Side-chain swaps in a minibinder for an ArsR/SmtB family transcription factor

The target was an ArsR/SmtB family transcription factor from Actinomycetospora, possibly a single domain of it.

Target sequence: MCDAVASLPAGDTIHAWVTRFALLADPTRLTLLLCIHTAGEICVSDLAVAAGLKDTTTSQALRLLRAQGLVATQRAGRVVRYRLADETVHALLHEVADQPATL

Starting binder sequence: SKEEKKSYEEIIERALNILEGLEEVLEKKLSPEEKKKKIEKLGKELEKVAKEVEKKLKDDLEYIVAVVLVNMLYFIFKQALA

Structure prediction before any mutation:
């Protein structure tokens, strides 16, 4: 332990963590993020299939996640693919994915 | 199942309360020693929450959500203690 215990990066960093908490505490959104993590990049229709959701539900959740910086898009022709864009969330999901539920 | 859903909701609320407590500590003008003491107390509460996750949550999705949130809190605490 060091003497600089209270030196978190700027106060706006803790507010970003509160926002991340709210976004991740939803099973639908977390499922989508885990599916994106597994795929690396994935289009909406494939993601909806992987998550067991309707395309409209998936698209609406992705719009929120993109607006909040957790995912980003890349266009490949007429297809839009999603990837994780928040490095902190990416690292957290990587840790979770390496410990899958046992049977 | 009703018991597990209730446990899940309580665990999420406790995790949120820990995060809000940390936010309050970091925004107050406290001495470094006071901040360290309060952050360590919140860390002990986090350890209790982590144990409750392992003990009480059996649904894979609820467990995964809770584990992600607990890991997020540990990550934040590491930064606060660095």
């Amino acid at each position: 332990m060091c003497d600089a215990v209270a030196s978190l990066p700027a106060g706006d960093t803790i507010h970003a963590w509160v926002t991340r908490f709210a976004l991740l505490a939803d099973p639908t959104r977390l499922t989508l993020l885990l599916c994106i993590h597994t795929a690396g990049e994935i289009c909406v229709s494939d993601l909806a299939v992987a998550a067991g959701l309707k395309d409209t539900t998936t698209s609406q959740a992705l719009r929120l996640l993109r607006a909040q910086g957790l995912v980003a898009t890349q266009r490949a022709g007429r297809v839009v693919r999603y990837r994780l864009a928040d490095e902190t969330v990416h690292a957290l999901l990587h840790e979770v994915a390496d410990q899958p539920a046992t049977l | 199942s009703k018991e597990e859903k209730k446990s899940y909701e309580e665990i999420i609320e406790r995790a949120l309360n820990i995060l809000e407590g940390l936010e309050e500590v970091l925004e107050k003008k406290l001495s470094p020693e006071e901040k360290k003491k309060k952050i360590e107390k919140l860390g002990k509460e986090l350890e209790k929450v982590a144990k409750e996750v392992e003990k009480k949550l059996k649904d894979d999705l609820e467990y995964i959500v809770a584990v992600v949130l607990v890991n997020m809190l540990y990550f934040i605490f590491k930064q606060a203690l660095a």

All structures and binding effects described here were inferred by computation, and none was observed in an experiment.

1. With Y8W+L22V+E40N, predicted binding came out weaker than for the parent, meaning the best design so far, here the starting binder. The binder's Y8 had grazed the target's A25 and P27, L22 had grazed the target's I14, and E40 had made no lasting contact. The variant could not be placed reliably on the target, so its new contacts were unknown and no single swap could be blamed.

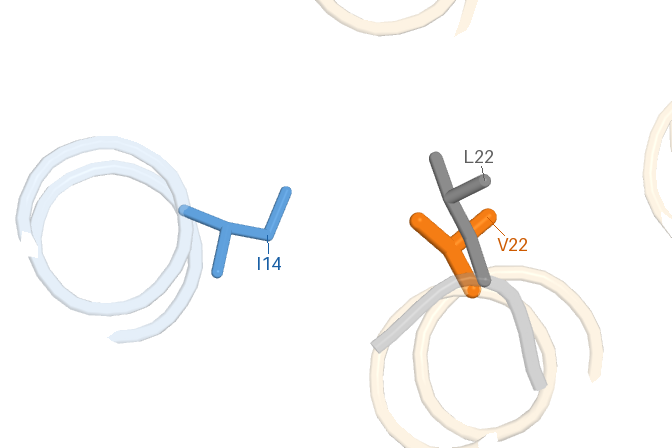
Close-up of L22V beside the target's I14, with the old side chain gray, the new one orange and target residues blue. The close-ups each come from a single predicted structure, whose polar contacts are dashed; the text goes by what most predictions agree on, which may be fewer bonds.

2. F75M greatly improved predicted binding and was carried forward. On the binder's third helix, F75 had rested against the target's W17 and T88, whereas M75 met W17 and L92. The binder's V67 also reached the target's V96, and V68 added the target's L24 and L92, although first-helix contacts with F21 (from I12) and H15 (from E23) were lost. A flexible methionine in place of a rigid ring probably let the third helix settle closer to this nonpolar surface.

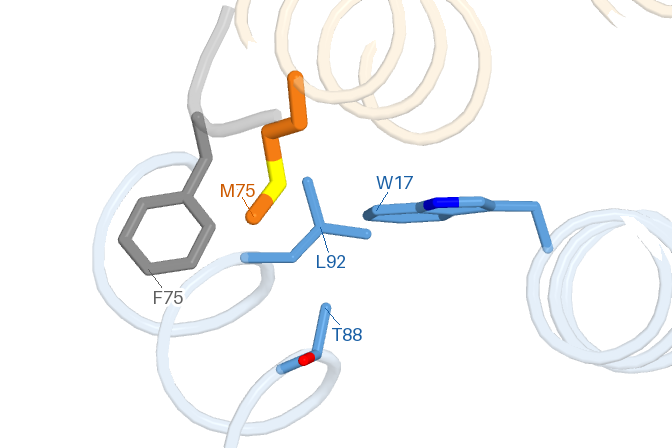
F75M with the target's W17, T88 and L92.

3. The A15I+L19F+L73M variant was expected to bind much less tightly than the parent. In the binder's first helix, I15 kept alanine's contact with the target's F21, and F19 added the target's I14 and W17 to leucine's V18 and F21. In the third helix, however, M73 lost touch with F21, and V67 left the target's V96. The extra bulk may have wedged the partners apart: a side chain that touches more residues need not fit better.

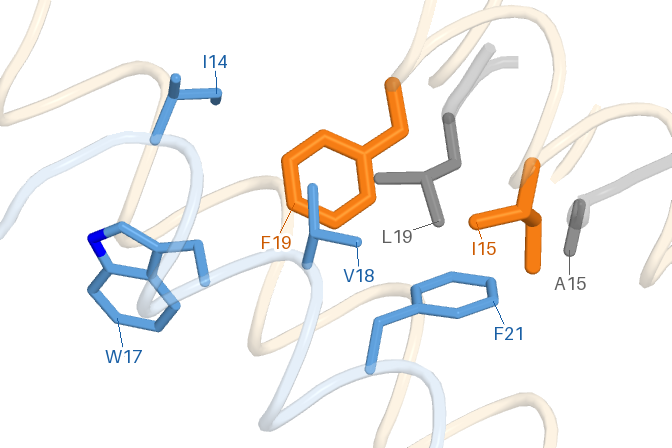
L19F and A15I with the target's I14, W17, V18 and F21.

4. The predicted outcome of L26Y for engagement of the target was a loss. The leucine, in the binder's first helix, had leaned on the target's I14, while the tyrosine lay against the target's L8 instead. Because this swap stood alone, the loss was its own. A large ring with a polar tip may have suited the space beside I14 less well than a branched aliphatic chain.

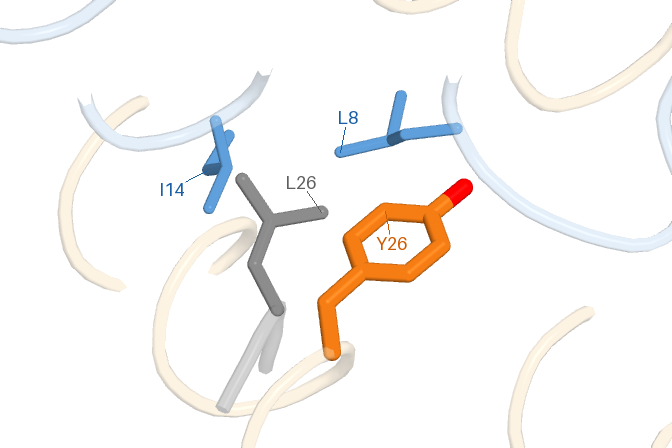
L26Y with the target's L8 and I14.

5. A50E+I64V was a loss for computed binding. Position 50, in the binder's second helix, had no persistent target contact before or after, and position 64, in the third, brushed the target's L30 and L34 with either side chain. These contacts did not explain the result. Both the added charge and the lost methyl group remained possible causes.

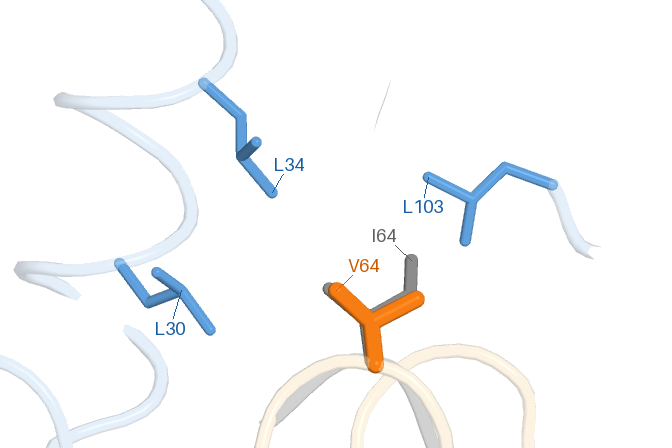
I64V with the target's L30, L34 and L103.

6. With L19V+V68L, predicted binding came out far weaker than for the parent, and the complex could not be modelled with confidence. Both binder positions had been well engaged, L19 with the target's V18 and F21, and V68 with its L24, L30, L92 and V96. Valine at 19 has a shorter reach and favors helices less, while leucine at 68 may have overfilled a snug site. Either could have been responsible.

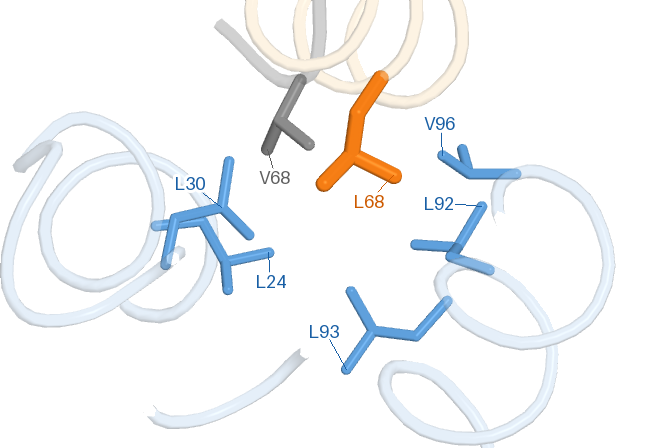
V68L among the target's L24, L30, L92, L93 and V96.

7. Y63F sharply weakened predicted binding, leaving no dependable binding geometry. The tyrosine, in the binder's third helix, had only skimmed P100 and A101 in the target's C-terminal tail. The swap removed just a hydroxyl group, and such light contacts offered no clear explanation for so large an effect.

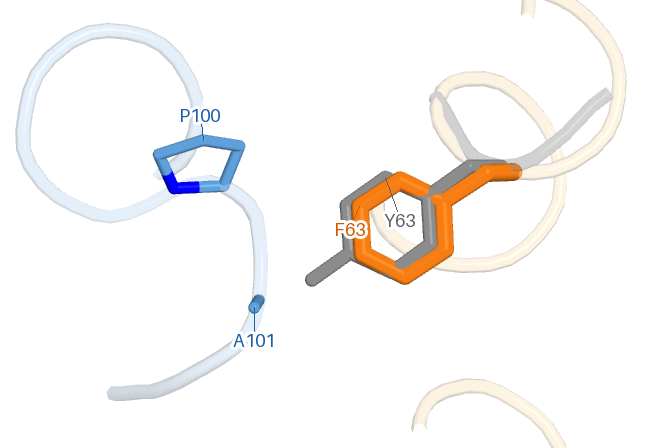
Y63F with the target's P100 and A101.

8. The E23D+E54Y variant was expected to hold the target far less tightly than the parent. The binder's E23 had lain against the target's I14, and E54 had just reached the target's A101; the variant's position on the target was uncertain. Aspartate brings the charge closer to the backbone and offers less hydrocarbon to an isoleucine, which may have mattered, but its effect could not be separated from the tyrosine's.

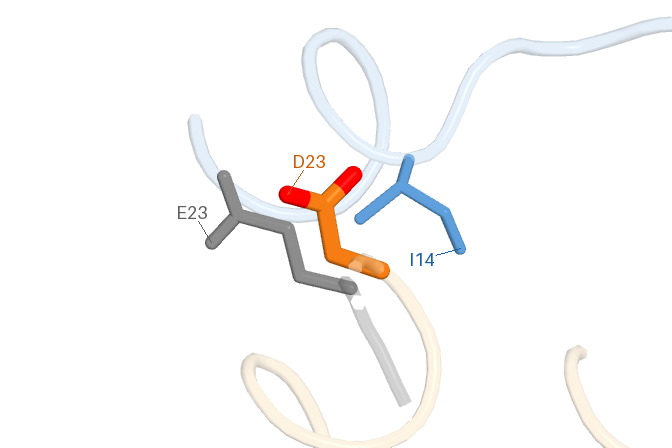
E23D beside the target's I14.

9. For E23L, the computed outcome was essentially no change, and the parent was retained. Leucine kept the contact with the target's I14, suggesting that this site needed no negative charge. Meanwhile the binder's L19 lost the target's V18, and M75 lost the target's W17, which may have offset any benefit of a more hydrophobic side chain.

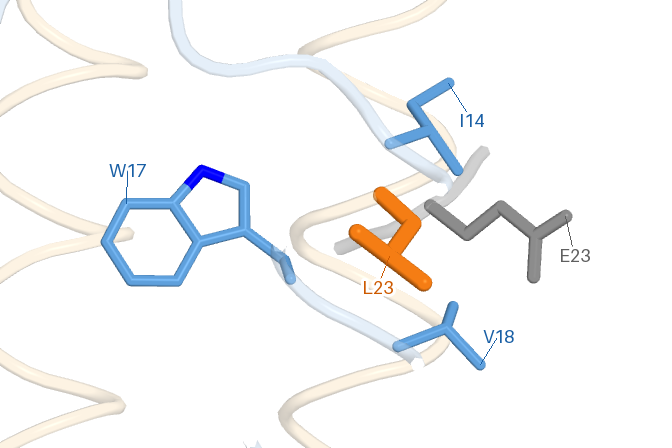
E23L with the target's I14, W17 and V18.

10. L19H+K78L was a large loss for predicted binding, and no trustworthy complex emerged. The binder's K78 had not been in regular contact with the target, whereas L19 had covered the target's V18 and F21. A polar imidazole against that greasy patch was the likelier problem, although the swaps were not tested separately.

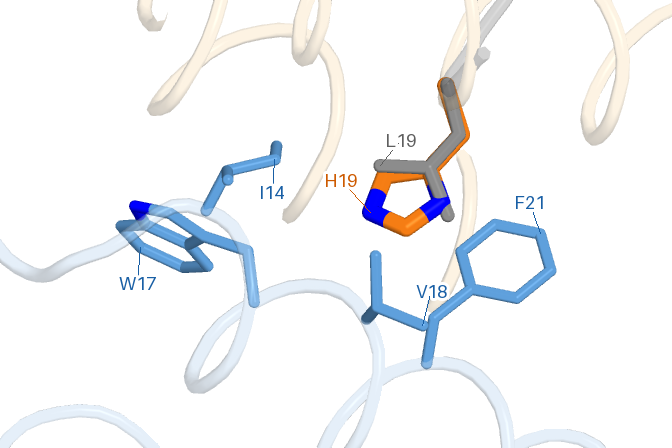
L19H with the target's I14, W17, V18 and F21, the variant laid onto the parent's pose.

11. With L16K+E54Q+V68T, predicted binding came out stronger, and the variant became the parent. The binder's K16 still lay against the target's F21, presumably through the hydrocarbon part of lysine, and Q54 gave up a faint contact with the target's A101. T68, similar in shape to valine, kept the target's L30 and L92 but not L24 or V96. Elsewhere the binder's L26 gained the target's L8, V67 lost the target's V96, and Q79 lost a hydrogen bond to the target's W17. The contacts did not account for the gain, and no one swap could be credited.

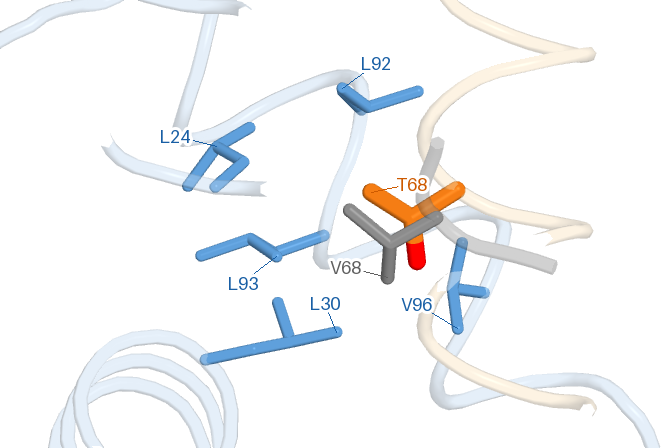
V68T among the target's L24, L30, L92, L93 and V96.

12. V67K had no appreciable effect on predicted binding and was not kept. In this parent the valine, on the binder's third helix, had no settled partner on the target, and the longer lysine only brushed the target's Q99. A charge was apparently tolerated here, but it gained little.

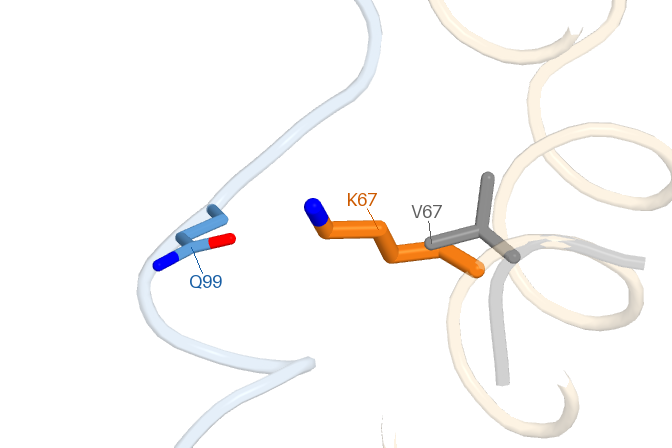
V67K beside the target's Q99.

13. The L19A+D60P variant was predicted to bind much more loosely than the parent. The binder's A19 kept the target's F21 but no longer reached V18, and position 60 stayed clear of the target. Other contacts also disappeared: the binder's A15, L26 and L61 left the target's F21, L8 and P27, respectively. Alanine may have left a cavity, while proline, which restricts the backbone, may have disturbed the start of the third helix.

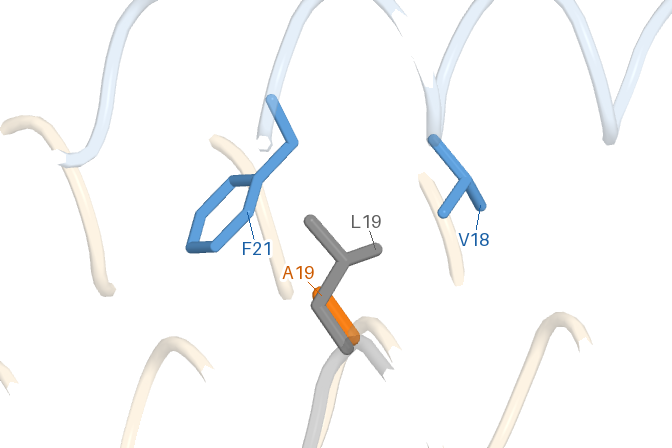
L19A with the target's V18 and F21, the old binder laid onto the new pose.

14. The modelled outcome of V67K+N71K+Q79M was a large loss. All three swaps lay in the binder's third helix. K67 rested on the target's Q99; K71 replaced asparagine's light contacts with firmer packing against the target's L92 and a salt bridge to its E95; and M79 lay on the target's W17, which glutamine had only grazed. These apparent gains did not explain the result. Possible costs were repulsion between lysines one turn apart and the loss of glutamine's hydrogen-bonding amide.

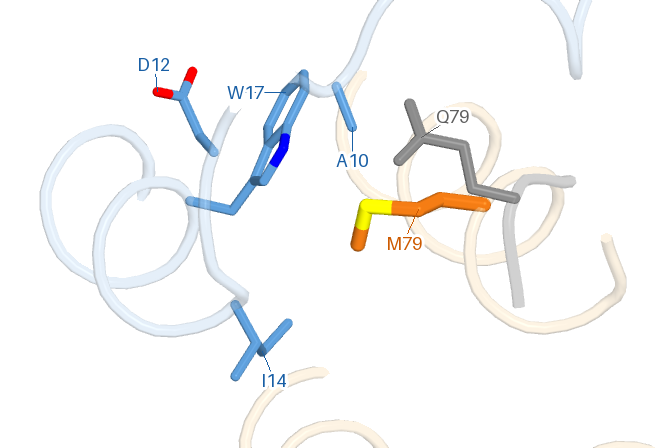
Q79M with the target's A10, D12, I14 and W17, the old binder laid onto the new pose.

15. Y63F, tried on the current parent, was roughly binding-neutral in the prediction and was not adopted. The binder's tyrosine had no consistent target contact here, and phenylalanine merely skimmed the target's P100. The same swap had been very costly in step 7, so its predicted effect depended on the surrounding design.

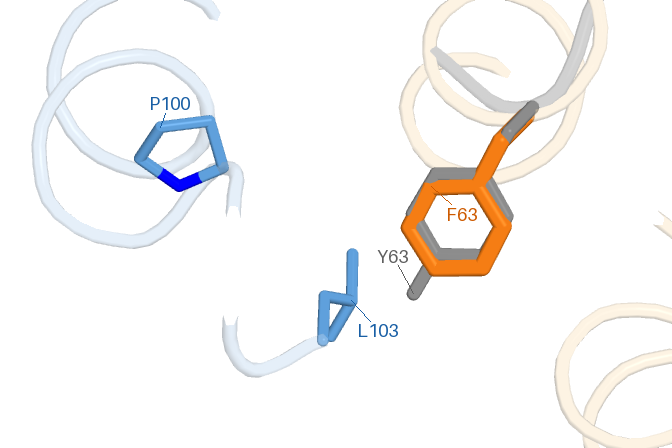
Y63F with the target's P100 and L103.

16. With L19A+V67K+N71K, computed binding came out far weaker than for the parent. The binder's A19 again kept the target's F21 and lost V18, K67 brushed the target's Q99 and T102, and K71 again paired with the target's E95. The variant shared the alanine with step 13 and the lysine pair with step 14, so either feature might have been at fault. Evidently a salt bridge alone did not ensure a better design.

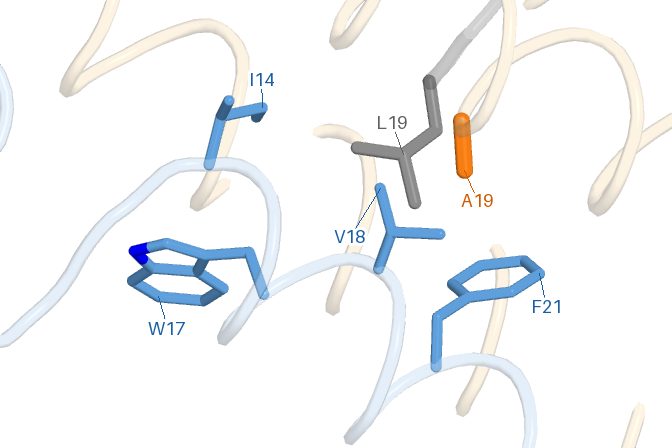
L19A with the target's I14, W17, V18 and F21.

17. E23L+N71K improved predicted binding, and both swaps were carried forward. The binder's L23 touched the target's W17 as well as I14. K71 formed the salt bridge with the target's E95, lay along its V96 and L103, and hydrogen-bonded to the backbone of its T102. The binder's Y63 also bonded to the target's A101 backbone, although L19 and M75 lost the same contacts as in step 9. Since E23L alone had been neutral on an earlier parent, K71 holding the target's tail was a plausible source of the gain, but it was never isolated.

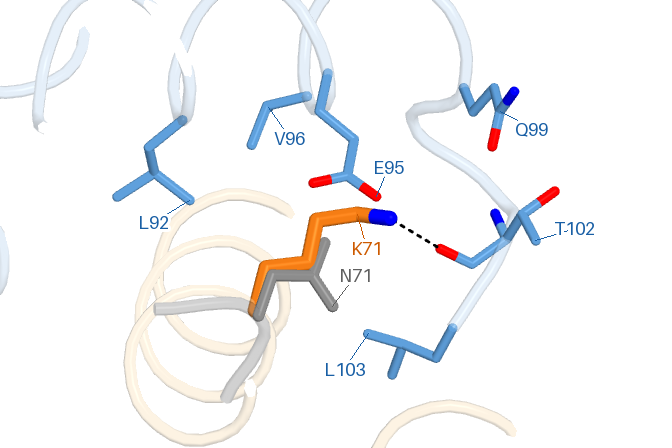
N71K with the target's L92, E95, V96, Q99, T102 and L103.

18. The Y8K+L19R+I76V variant was expected to bind far less tightly than the parent, and it could not be positioned with any certainty. The binder's Y8 had grazed the target's A25, L19 had rested on its F21, and I76 on its W17. Arginine placed a charge at a nonpolar patch while valine shortened a hydrophobic contact, and either or both may have hurt.

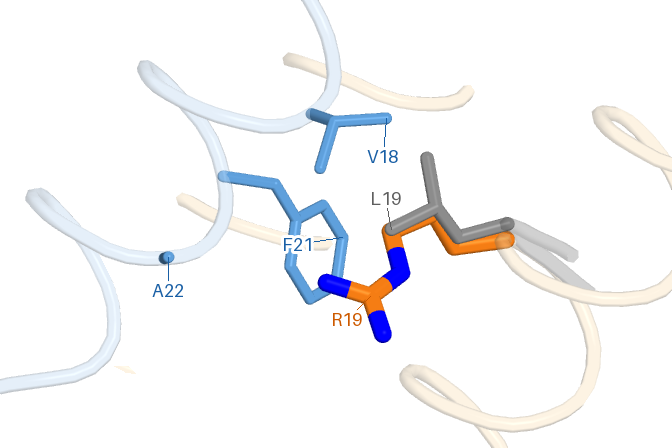
L19R with the target's V18, F21 and A22.

The best design overall was that of step 17, carrying L16K+E23L+E54Q+T68 in place of V68, together with N71K+F75M. Its interface was modelled with confidence, and its predicted binding was far stronger than that of the starting binder.

Final binder sequence: SKEEKKSYEEIIERAKNILEGLLEVLEKKLSPEEKKKKIEKLGKELEKVAKEVQKKLKDDLEYIVAVTLVKMLYMIFKQALA

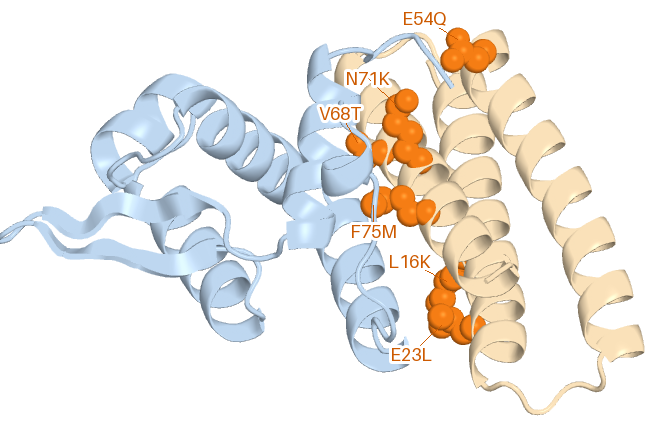
The whole final complex, with the target pale blue, the binder pale orange and side chains that differ from the start as orange spheres.

The predictions favored a largely hydrophobic face over the target's I14, W17, F21, L24, L30, L92 and V96. In the binder's first helix, A15, the stem of K16 and L19 covered F21, while L23 and L26 met I14. In the third, V65, T68, L69, M72, L73, M75 and I76 carried the core. Flexible methionine rather than phenylalanine at 75 was the clearest single gain, and position 68 accommodated a small branched side chain, valine or threonine.

Around that core, the favored design used polar groups with specific partners: the binder's K71 with the target's E95 and T102 backbone, Q54 and Y63 with the target's A101 backbone, and Q79 with the target's W17 and D12 backbone. The binder's A50, V53, V67 and V70 gave the target's L103 a nonpolar resting place.

The predictions argued against tyrosine at binder position 26 and for keeping leucine at 19, where every replacement, whether smaller, larger or more polar, came with a large loss, though always alongside other swaps. Leucine at 68 and paired lysines at 67 and 71 were suspect on similarly indirect evidence.